# Mutating a nanobody against a CO dehydrogenase flavoprotein domain

The target is a CO dehydrogenase flavoprotein C-terminal domain-containing protein from Actinomycetes.

Target sequence: MRDRQSYQFALASAAVALDIVAGTIRGARVAVGGVATVPWRLPAVERELQGRPIDAGLFRRAGELSVAGAQPLRENGFKVELLQRTVERQLATVAAMP

Starting nanobody, numbered sequentially along the chain: QVQLQESGGGLVQAGGSLRLSCAASGSISSIRRMGWYRQAPGKEREFVAGIDSNGGTNYADSVKGRFTISRDNAKNTVYLQMNSLKPEDTAVYYCAVSIKKFLGFDFWEPEDLNYWGQGTQVTVSS

Predicted structure:
């Protein structure tokens, strides 16, 4: 657990779940964790996704929203960018699942 | 529209075993995860065990090593084998499913599930 590239482990896991009907997101769950001890849900991101069609721009904006409250405290800017990209990427991946 | 029917609950003495079953019907091709939850009087409903479509399993710490979840895909049925039962396991046990596509760590809070069974009572006497 230790230093398997502690940056990546500490930077976060993100978890996403989407309920998609006819190309529209009917329900969404988005949570992040890893740096803090306990994962936390991102209700603002979930609300932004609700009712919208699948779209790469939407997922990019969801990534931006996932870090909107995170302040660049000194050294966390790199982690914020990685989390933003992780959320965007995981949403796109889940949306493309069969 | 997924319907869930639990069975197998009952009264058992501490140290005993029970096996719960949950049969799913309806739009079963959309099911991504199935799990068991329980609610004791005066407490919130809590996760017990879950199994995803890839066969991955998860357990609450309080039941690890005693309970085993398994799935029979041909019957669309999930089972919970409960061994070494304790009075603290007394609760109504609910089967639940999620139809959401997912990636990352698991979402097993009750609000993450789309469909619920009616529950089956398990009572463990001391």
């Amino acid at each position: 657990m230790r230093d398997r590239q502690s940056y990546q482990f500490a930077l976060a896991s993100a978890a996403v779940a989407l309920d998609i009907v006819a190309g529209t997101i009917r329900g969404a769950r988005v949570a992040v964790g890893g740096v803090a001890t306990v994962p936390w849900r991102l209700p603002a991101v979930e609300r932004e996704l609700q009712g919208r069609p699948i779209d790469a721009g939407l997922f990019r904006r969801a990534g931006e929203l996932s870090v909107a409250g995170a302040q660049p405290l000194r050294e966390n800017g790199f982690k914020v960018e990685l989390l933003q990209r992780t959320v965007e990427r995981q949403l796109a991946t889940v949306a493309a699942m069969p | 529209q997924v319907q869930l029917q639990e069975s197998g609950g009952g009264l058992v003495q501490a140290g005993g075993s029970l096996r719960l079953s949950c049969a799913a019907s309806g739009s079963i091709s959309s099911i991504r995860r199935m799990g068991w939850y329980r609610q004791a009087p005066g407490k919130e409903r809590e996760f017990v065990a879950g199994i995803d479509s890839n066969g991955g399993t998860n357990y609450a710490d309080s039941v690890k090593g005693r309970f085993t979840i398994s799935r029979d895909n041909a019957k669309n049925t999930v089972y919970l084998q409960m061994n070494s039962l304790k009075p603290e396991d007394t609760a109504v046990y609910y089967c639940a499913v999620s139809i959401k596509k997912f990636l990352g760590f698991d979402f097993w809070e009750p609000e993450d599930l789309n469909y619920w069974g009616q529950g089956t009572q398990v009572t463990v006497s001391s």

All structures and binding effects described here are inferred by computation, not observed in experiments.

## Round 1

What happens on mutating the binder's isoleucine 99 to serine, lysine 101 to tyrosine and glutamate 109 to aspartate, all in its CDR3 loop? The variant underperforms the starting design badly in silico and is dropped.

No reliable binding pose emerges. Originally, Lys101 pairs its backbone with target Leu18, and both touches and hydrogen-bonds to target Met97, while the other two positions hardly meet the target. That makes Tyr101 the likeliest cause, though unproven.

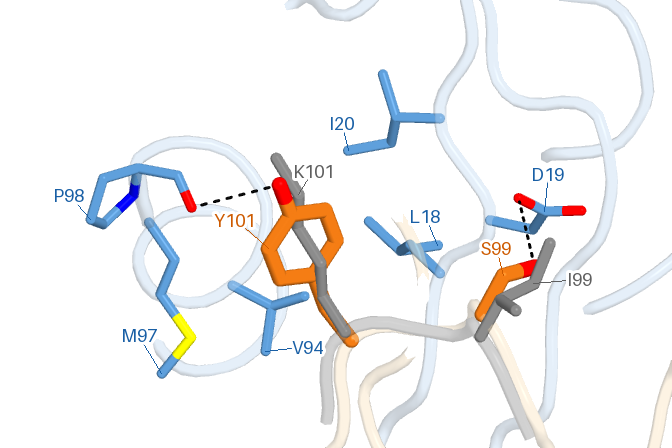
Lysine 101 to tyrosine and isoleucine 99 to serine near target Leu18 and Met97, with old side chains gray, new ones orange and target residues blue. The close-ups each come from a single predicted structure, whose polar contacts are dashed; the text counts only contacts that most of the models share.

## Round 2

How does the binder fare with lysine 100 to asparagine, leucine 103 to phenylalanine and phenylalanine 107 to histidine? It greatly underperforms in silico, so the start remains the running best.

The variant cannot be placed with confidence. Before, Lys100 touches target Ala17, Leu103 rests against target Val94 and Met97, and Phe107 covers the target strands Ala15–Ala17 and Arg29–Ala31. Polar histidine may suit that largely nonpolar patch poorly, or Phe103 may be too bulky.

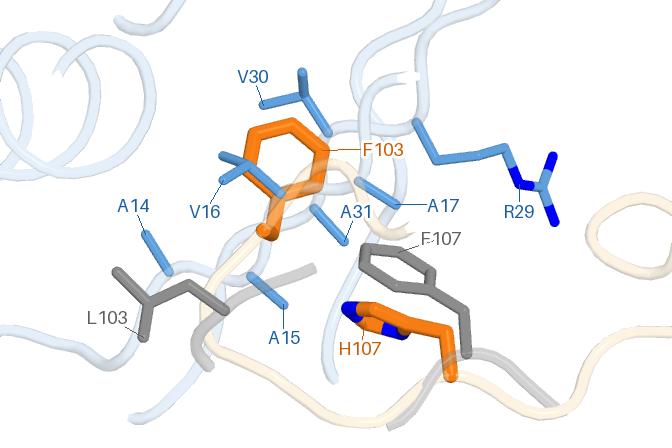
Leucine 103 to phenylalanine and phenylalanine 107 to histidine, overlaid on the earlier pose near target Val16 and Val30.

## Round 3

What about the binder's phenylalanine 102 to tyrosine, leucine 103 to valine and phenylalanine 105 to isoleucine? The result is roughly a tie in silico, and the running best stays.

Tyr102 still touches target Ala17. Val103 keeps the backbone hydrogen bond with target Val16 but no longer reaches target Thr93 or Met97. Ile105 retains only target Pro39 from Phe105's broad footprint, suggesting that some of this packing is dispensable.

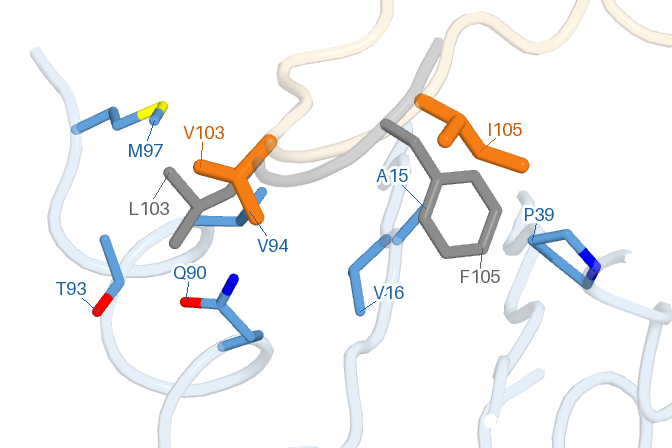
Leucine 103 to valine and phenylalanine 105 to isoleucine, with target Val16, Pro39 and Val94.

## Round 4

What follows from the binder's leucine 103 to tryptophan, phenylalanine 105 to isoleucine and phenylalanine 107 to asparagine? This combination underperforms by a wide margin in silico and is discarded.

It has no dependable pose. Since Ile105 is tolerated in round 3, suspicion falls on the others: tryptophan may crowd the site beside target Val94, and asparagine cannot cover the target strands as a phenyl ring does.

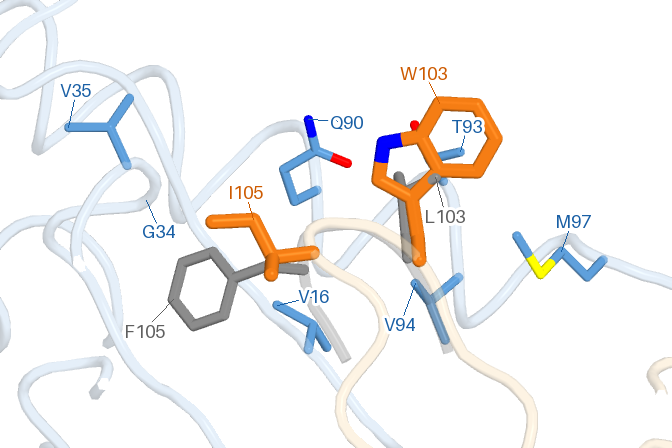
Leucine 103 to tryptophan and phenylalanine 105 to isoleucine, with target Val16, Gly34 and Val94.

## Round 5

Does the binder's leucine 103 to isoleucine matter on its own? In silico it performs about level with the running best, which is retained.

Ile103 keeps the backbone bond to target Val16 and the packing against target Gln90, Thr93, Val94 and Met97. The site appears to accept either of these equally sized aliphatic side chains.

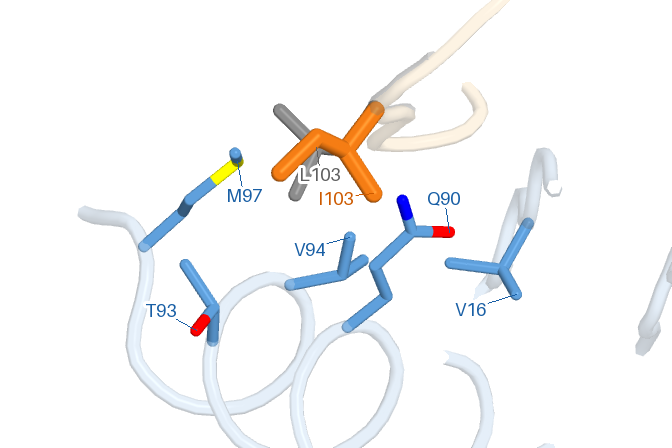
Leucine 103 to isoleucine among target Val16, Gln90, Thr93, Val94 and Met97.

## Round 6

How do the binder's lysine 101 to serine, glycine 104 to arginine and phenylalanine 107 to tryptophan play out? Together they underperform severely in silico, and none is kept.

Without a trustworthy pose, only the old contacts offer clues. Serine is probably too short to reach target Met97. Gly104 skims target Ala14, Ala15 and Gln90, where arginine may not fit, and tryptophan may overfill Phe107's place.

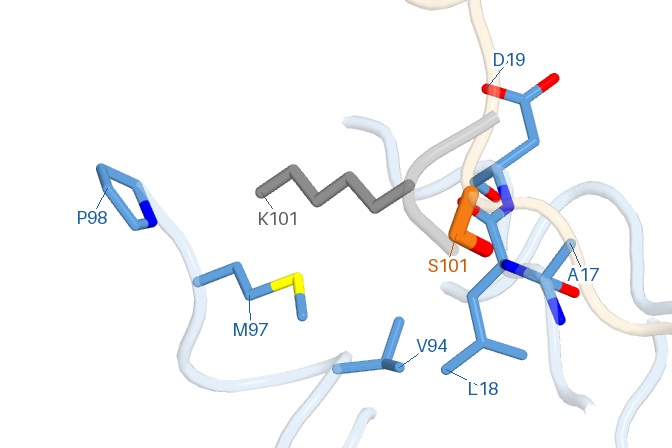
Lysine 101 to serine, overlaid on the earlier pose near target Leu18 and Met97.

## Round 7

What if the binder takes isoleucine 99 to tyrosine, glycine 104 to proline and phenylalanine 105 to valine? The running best far outperforms this variant in silico and stays.

No convincing complex is predicted. Proline restricts the backbone where glycine allows freedom, and could distort the loop beside Leu103's bond to target Val16. Valine also offers less surface than Phe105, but these effects cannot be separated from that of Tyr99.

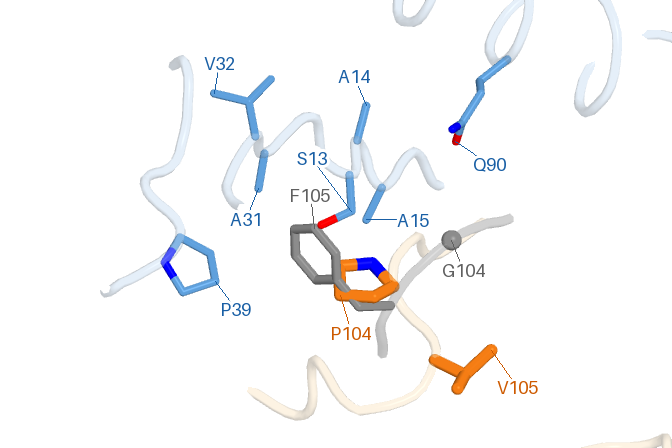
Phenylalanine 105 to valine and glycine 104 to proline, overlaid on the earlier pose near target Ala14 and Pro39.

## Round 8

Where do isoleucine 99 to leucine, leucine 103 to isoleucine and glutamate 111 to glutamine leave the binder? It roughly matches the running best in silico and does not replace it.

Position 99 still lacks a steady contact, and Ile103 keeps most of leucine's. Neutral Gln111 gives up salt bridges with target Arg29 and Arg41, so that charge seems inessential.

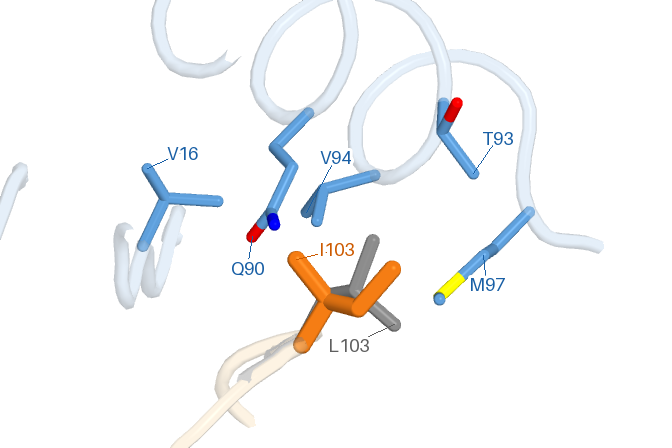
Leucine 103 to isoleucine beside target Val16, Thr93 and Val94.

## Round 9

What comes of the binder's serine 30 to arginine, in CDR1, with phenylalanine 102 to alanine and phenylalanine 105 to tyrosine? The variant outperforms the start in silico and becomes the running best.

Arg30 forms a salt bridge with target Asp19, where serine had no stable contact, and binder Ile99 now touches that aspartate too. Ala102 meets target Ala17 without needing a ring. Tyr105 stays against target Ala15, Ala31 and Pro39 and adds a hydrogen bond to the backbone of target Gly33. Either new polar contact could contribute.

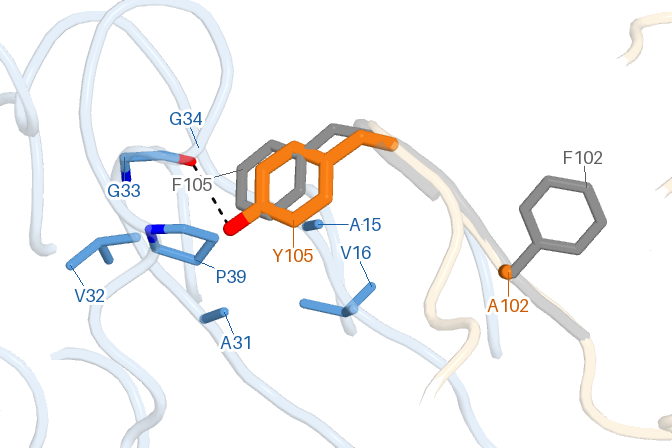
Phenylalanine 105 to tyrosine and phenylalanine 102 to alanine, with target Ala15, Gly33 and Pro39.

## Round 10

What does the binder's lysine 101 to isoleucine do alone? It underperforms in silico and is set aside.

Ile101 preserves the backbone pairing with target Leu18 and lies against target Val94 and Met97. Its side chain cannot donate lysine's hydrogen bond to the Met97 backbone, and the added packing apparently fails to compensate.

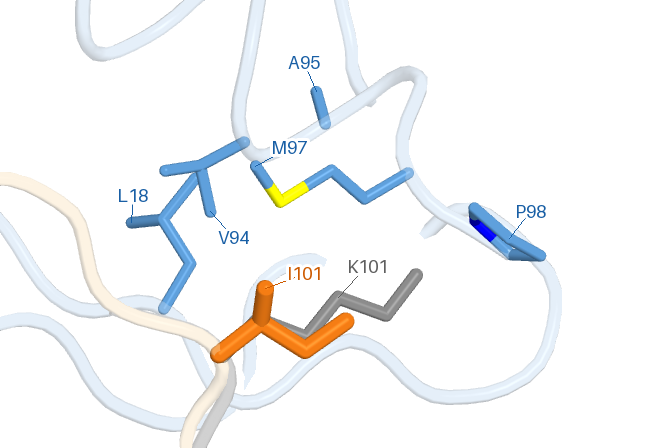
Lysine 101 to isoleucine near target Leu18, Val94 and Met97.

## Round 11

And the binder's lysine 100 to phenylalanine? This mutation outperforms the running best in silico and is carried forward.

Lys100 lies along target Ala17, Leu18 and Asp19. The ring keeps those contacts and extends to target Gly27 and Arg29, probably because a flat, nonpolar face suits the adjoining strands. Binder Phe107 and Asp112 also gain contacts with target Arg41, the latter a salt bridge.

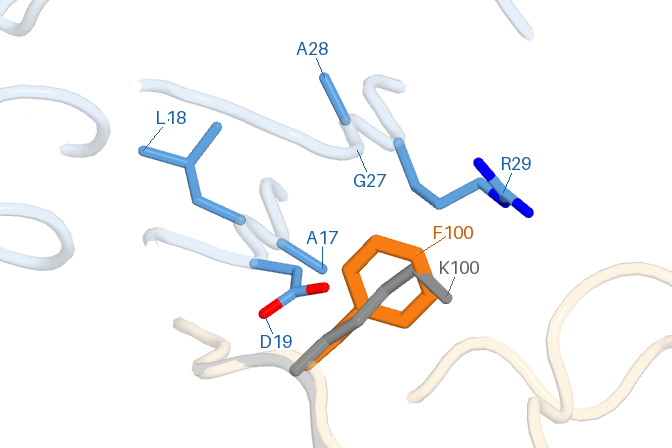
Lysine 100 to phenylalanine with target Ala17–Asp19 and Gly27–Arg29.

## Round 12

How does the binder respond to isoleucine 99 to glutamine, lysine 101 to isoleucine and asparagine 114 to histidine? In silico it outperforms the running best and takes its place.

His114 hydrogen-bonds to target Asp19, whereas asparagine had no steady partner. Gln99 only grazes that aspartate, and Ile101 again trades side-chain hydrogen bonding for packing. Elsewhere, binder Asp106 gains target Ala15, Leu103 loses its bond to target Val16, and Tyr105 leaves target Ala15 and Ala31. Given round 10, His114 is a more plausible source of the gain than Ile101, but it is not tested alone.

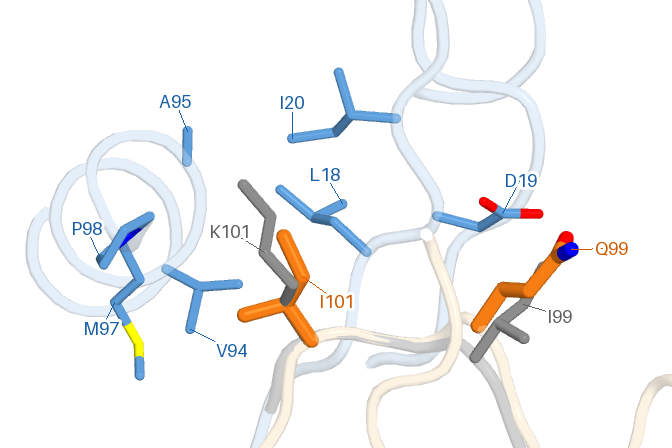
Lysine 101 to isoleucine and isoleucine 99 to glutamine, with target Leu18, Asp19 and Met97.

## Round 13

What is the effect of the binder's glutamine 99 to alanine, isoleucine 101 to leucine and aspartate 112 to tyrosine? The trio underperforms in silico and is not adopted.

Tyr112 replaces a salt bridge to target Arg29 with simple packing, and Leu101 loses target Val94. Either loss could matter, while position 99 remains peripheral.

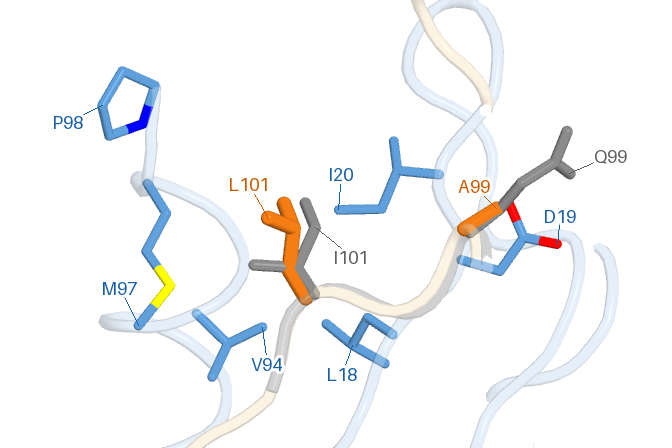
Isoleucine 101 to leucine and glutamine 99 to alanine, with target Leu18, Val94 and Met97.

## Round 14

What happens with the binder's arginine 32 to threonine, isoleucine 101 to valine and histidine 114 to glutamine? The running best outperforms this design in silico and remains.

Val101 keeps isoleucine's partners, Gln114 still hydrogen-bonds to target Asp19, and Thr32, in CDR1, loses just a glancing touch on target Pro98. The contacts do not readily explain the decline.

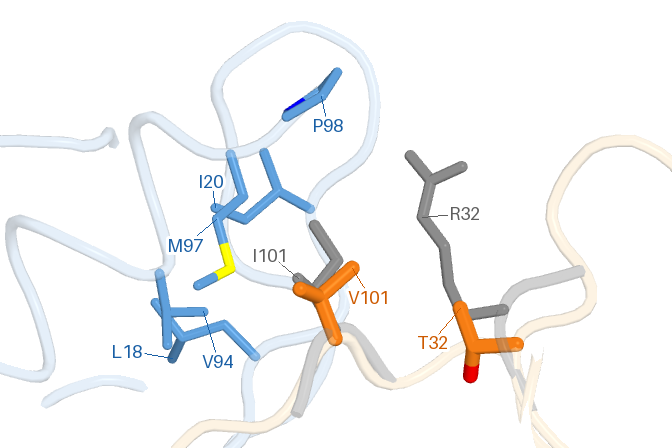
Isoleucine 101 to valine and arginine 32 to threonine, with target Val94, Met97 and Pro98.

## Round 15

What does reverting the binder's phenylalanine 100 to lysine do now? The reversion underperforms heavily in silico, so Phe100 stays.

Lysine reaches the same target residues except Ala28, while binder Phe107 loses target Val30 and Glu111 loses a backbone hydrogen bond to target Arg29. With round 11, this isolates the ring's predicted value. It may pack more closely and avoid putting positive charge beside target Arg29.

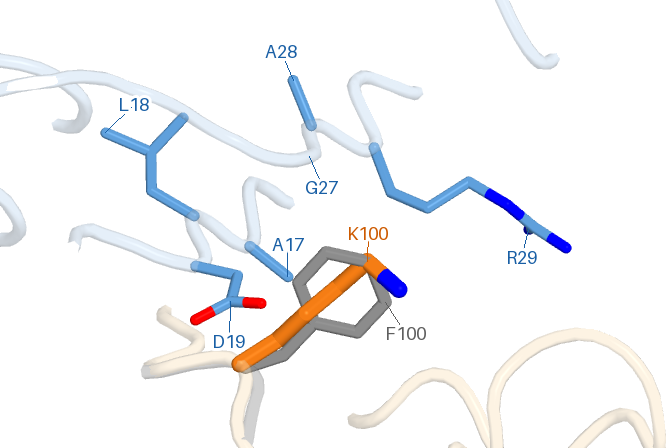
Phenylalanine 100 to lysine beside target Ala17, Ala28 and Arg29.

## Round 16

How about the binder's aspartate 106 to serine, phenylalanine 107 to leucine and glutamate 111 to proline? In silico the variant underperforms, leaving the running best unchanged.

Leu107 touches only target Ala17, where phenylalanine spans both strands. Ser106 loses target Ala15, while Pro111 preserves the backbone bond to target Arg29. The shrunken footprint at 107 is a plausible cause.

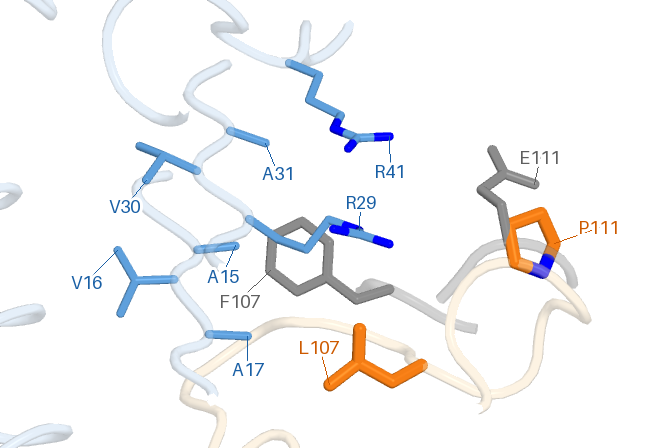
Phenylalanine 107 to leucine and glutamate 111 to proline, with target Ala17, Arg29 and Ala31.

## Round 17

What results from the binder's phenylalanine 100 to leucine, aspartate 106 to arginine and aspartate 112 to valine? The design underperforms sharply in silico and is rejected.

The pose shifts. Leu100 misses target Gly27–Arg29, Arg106 finds no steady partner, Val112 cannot form the salt bridge to target Arg29, and binder Phe107 comes off target Ala15–Ala17. Losing aromatic cover and charge pairing together probably unseats the loop.

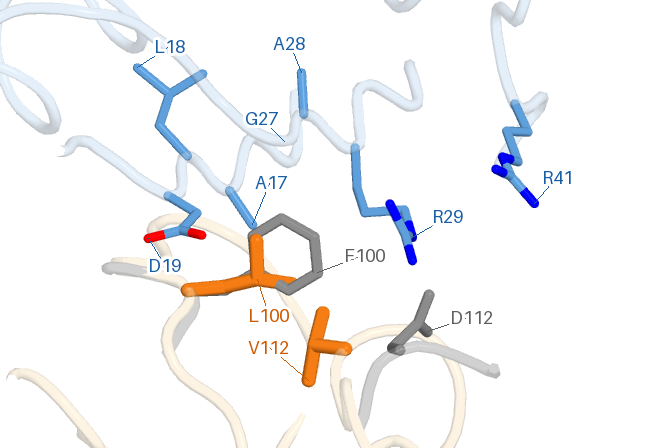
Phenylalanine 100 to leucine and aspartate 112 to valine, with target Ala17, Gly27 and Arg29.

## Round 18

Does the binder's isoleucine 101 to arginine change anything? The two perform about equally in silico, and Ile101 is kept.

Arg101 maintains the backbone pairing with target Leu18. It gives up target Val94 but touches target Ile20 and hydrogen-bonds to the backbones of target Ala95 and Met97, apparently an even exchange.

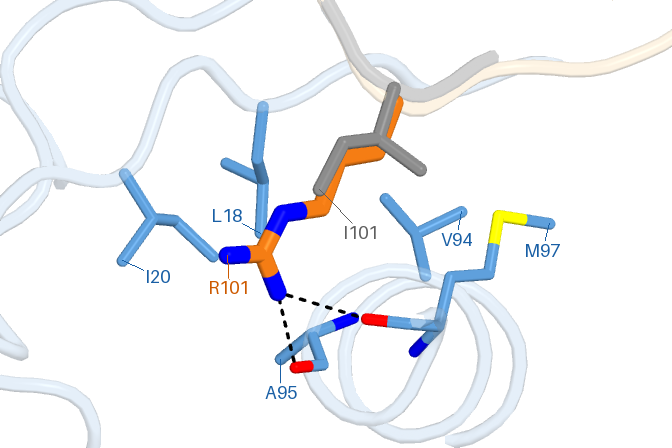
Isoleucine 101 to arginine with target Ile20, Ala95 and Met97.

## What this target wants from a binder

The overall best design comes from round 12 and far outperforms the start in silico. It carries Arg30, Gln99, Phe100, Ile101, Ala102, Tyr105 and His114.

Final sequence: QVQLQESGGGLVQAGGSLRLSCAASGSISRIRRMGWYRQAPGKEREFVAGIDSNGGTNYADSVKGRFTISRDNAKNTVYLQMNSLKPEDTAVYYCAVSQFIALGYDFWEPEDLHYWGQGTQVTVSS

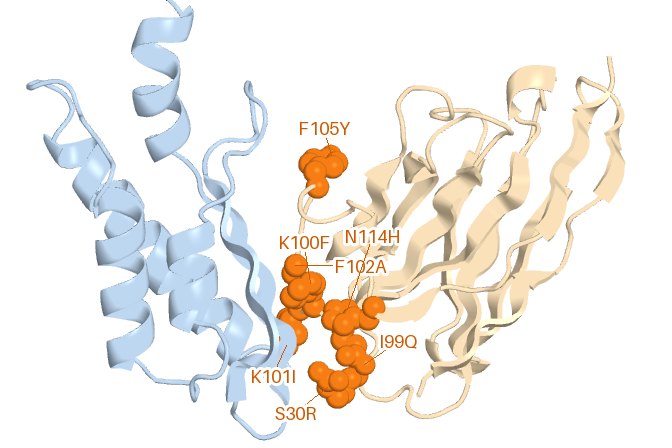
The final complex, with the target pale blue, the binder pale orange and side chains that differ from the start as orange spheres.

The predictions favor a CDR3 that lays aromatic rings across the target strands around Ala17 and Arg29. Binder Phe100 has the clearest support. Phe107 also appears important, since every variant replacing it underperforms, although each carries other mutations.

Binder position 101 pairs its backbone with target Leu18 and, in the best design, accepts isoleucine or arginine. Alanine suffices at 102, and a moderate aliphatic side chain suits 103. Around this core, the favored design pairs binder Arg30 and His114 with target Asp19, and binder Asp112 with target Arg29.

The predictions disfavor lysine at binder position 100. Less certainly, because these mutations come in combinations, they also argue against aromatics at 101 or 103, replacing Gly104 and removing the negative charge at 112.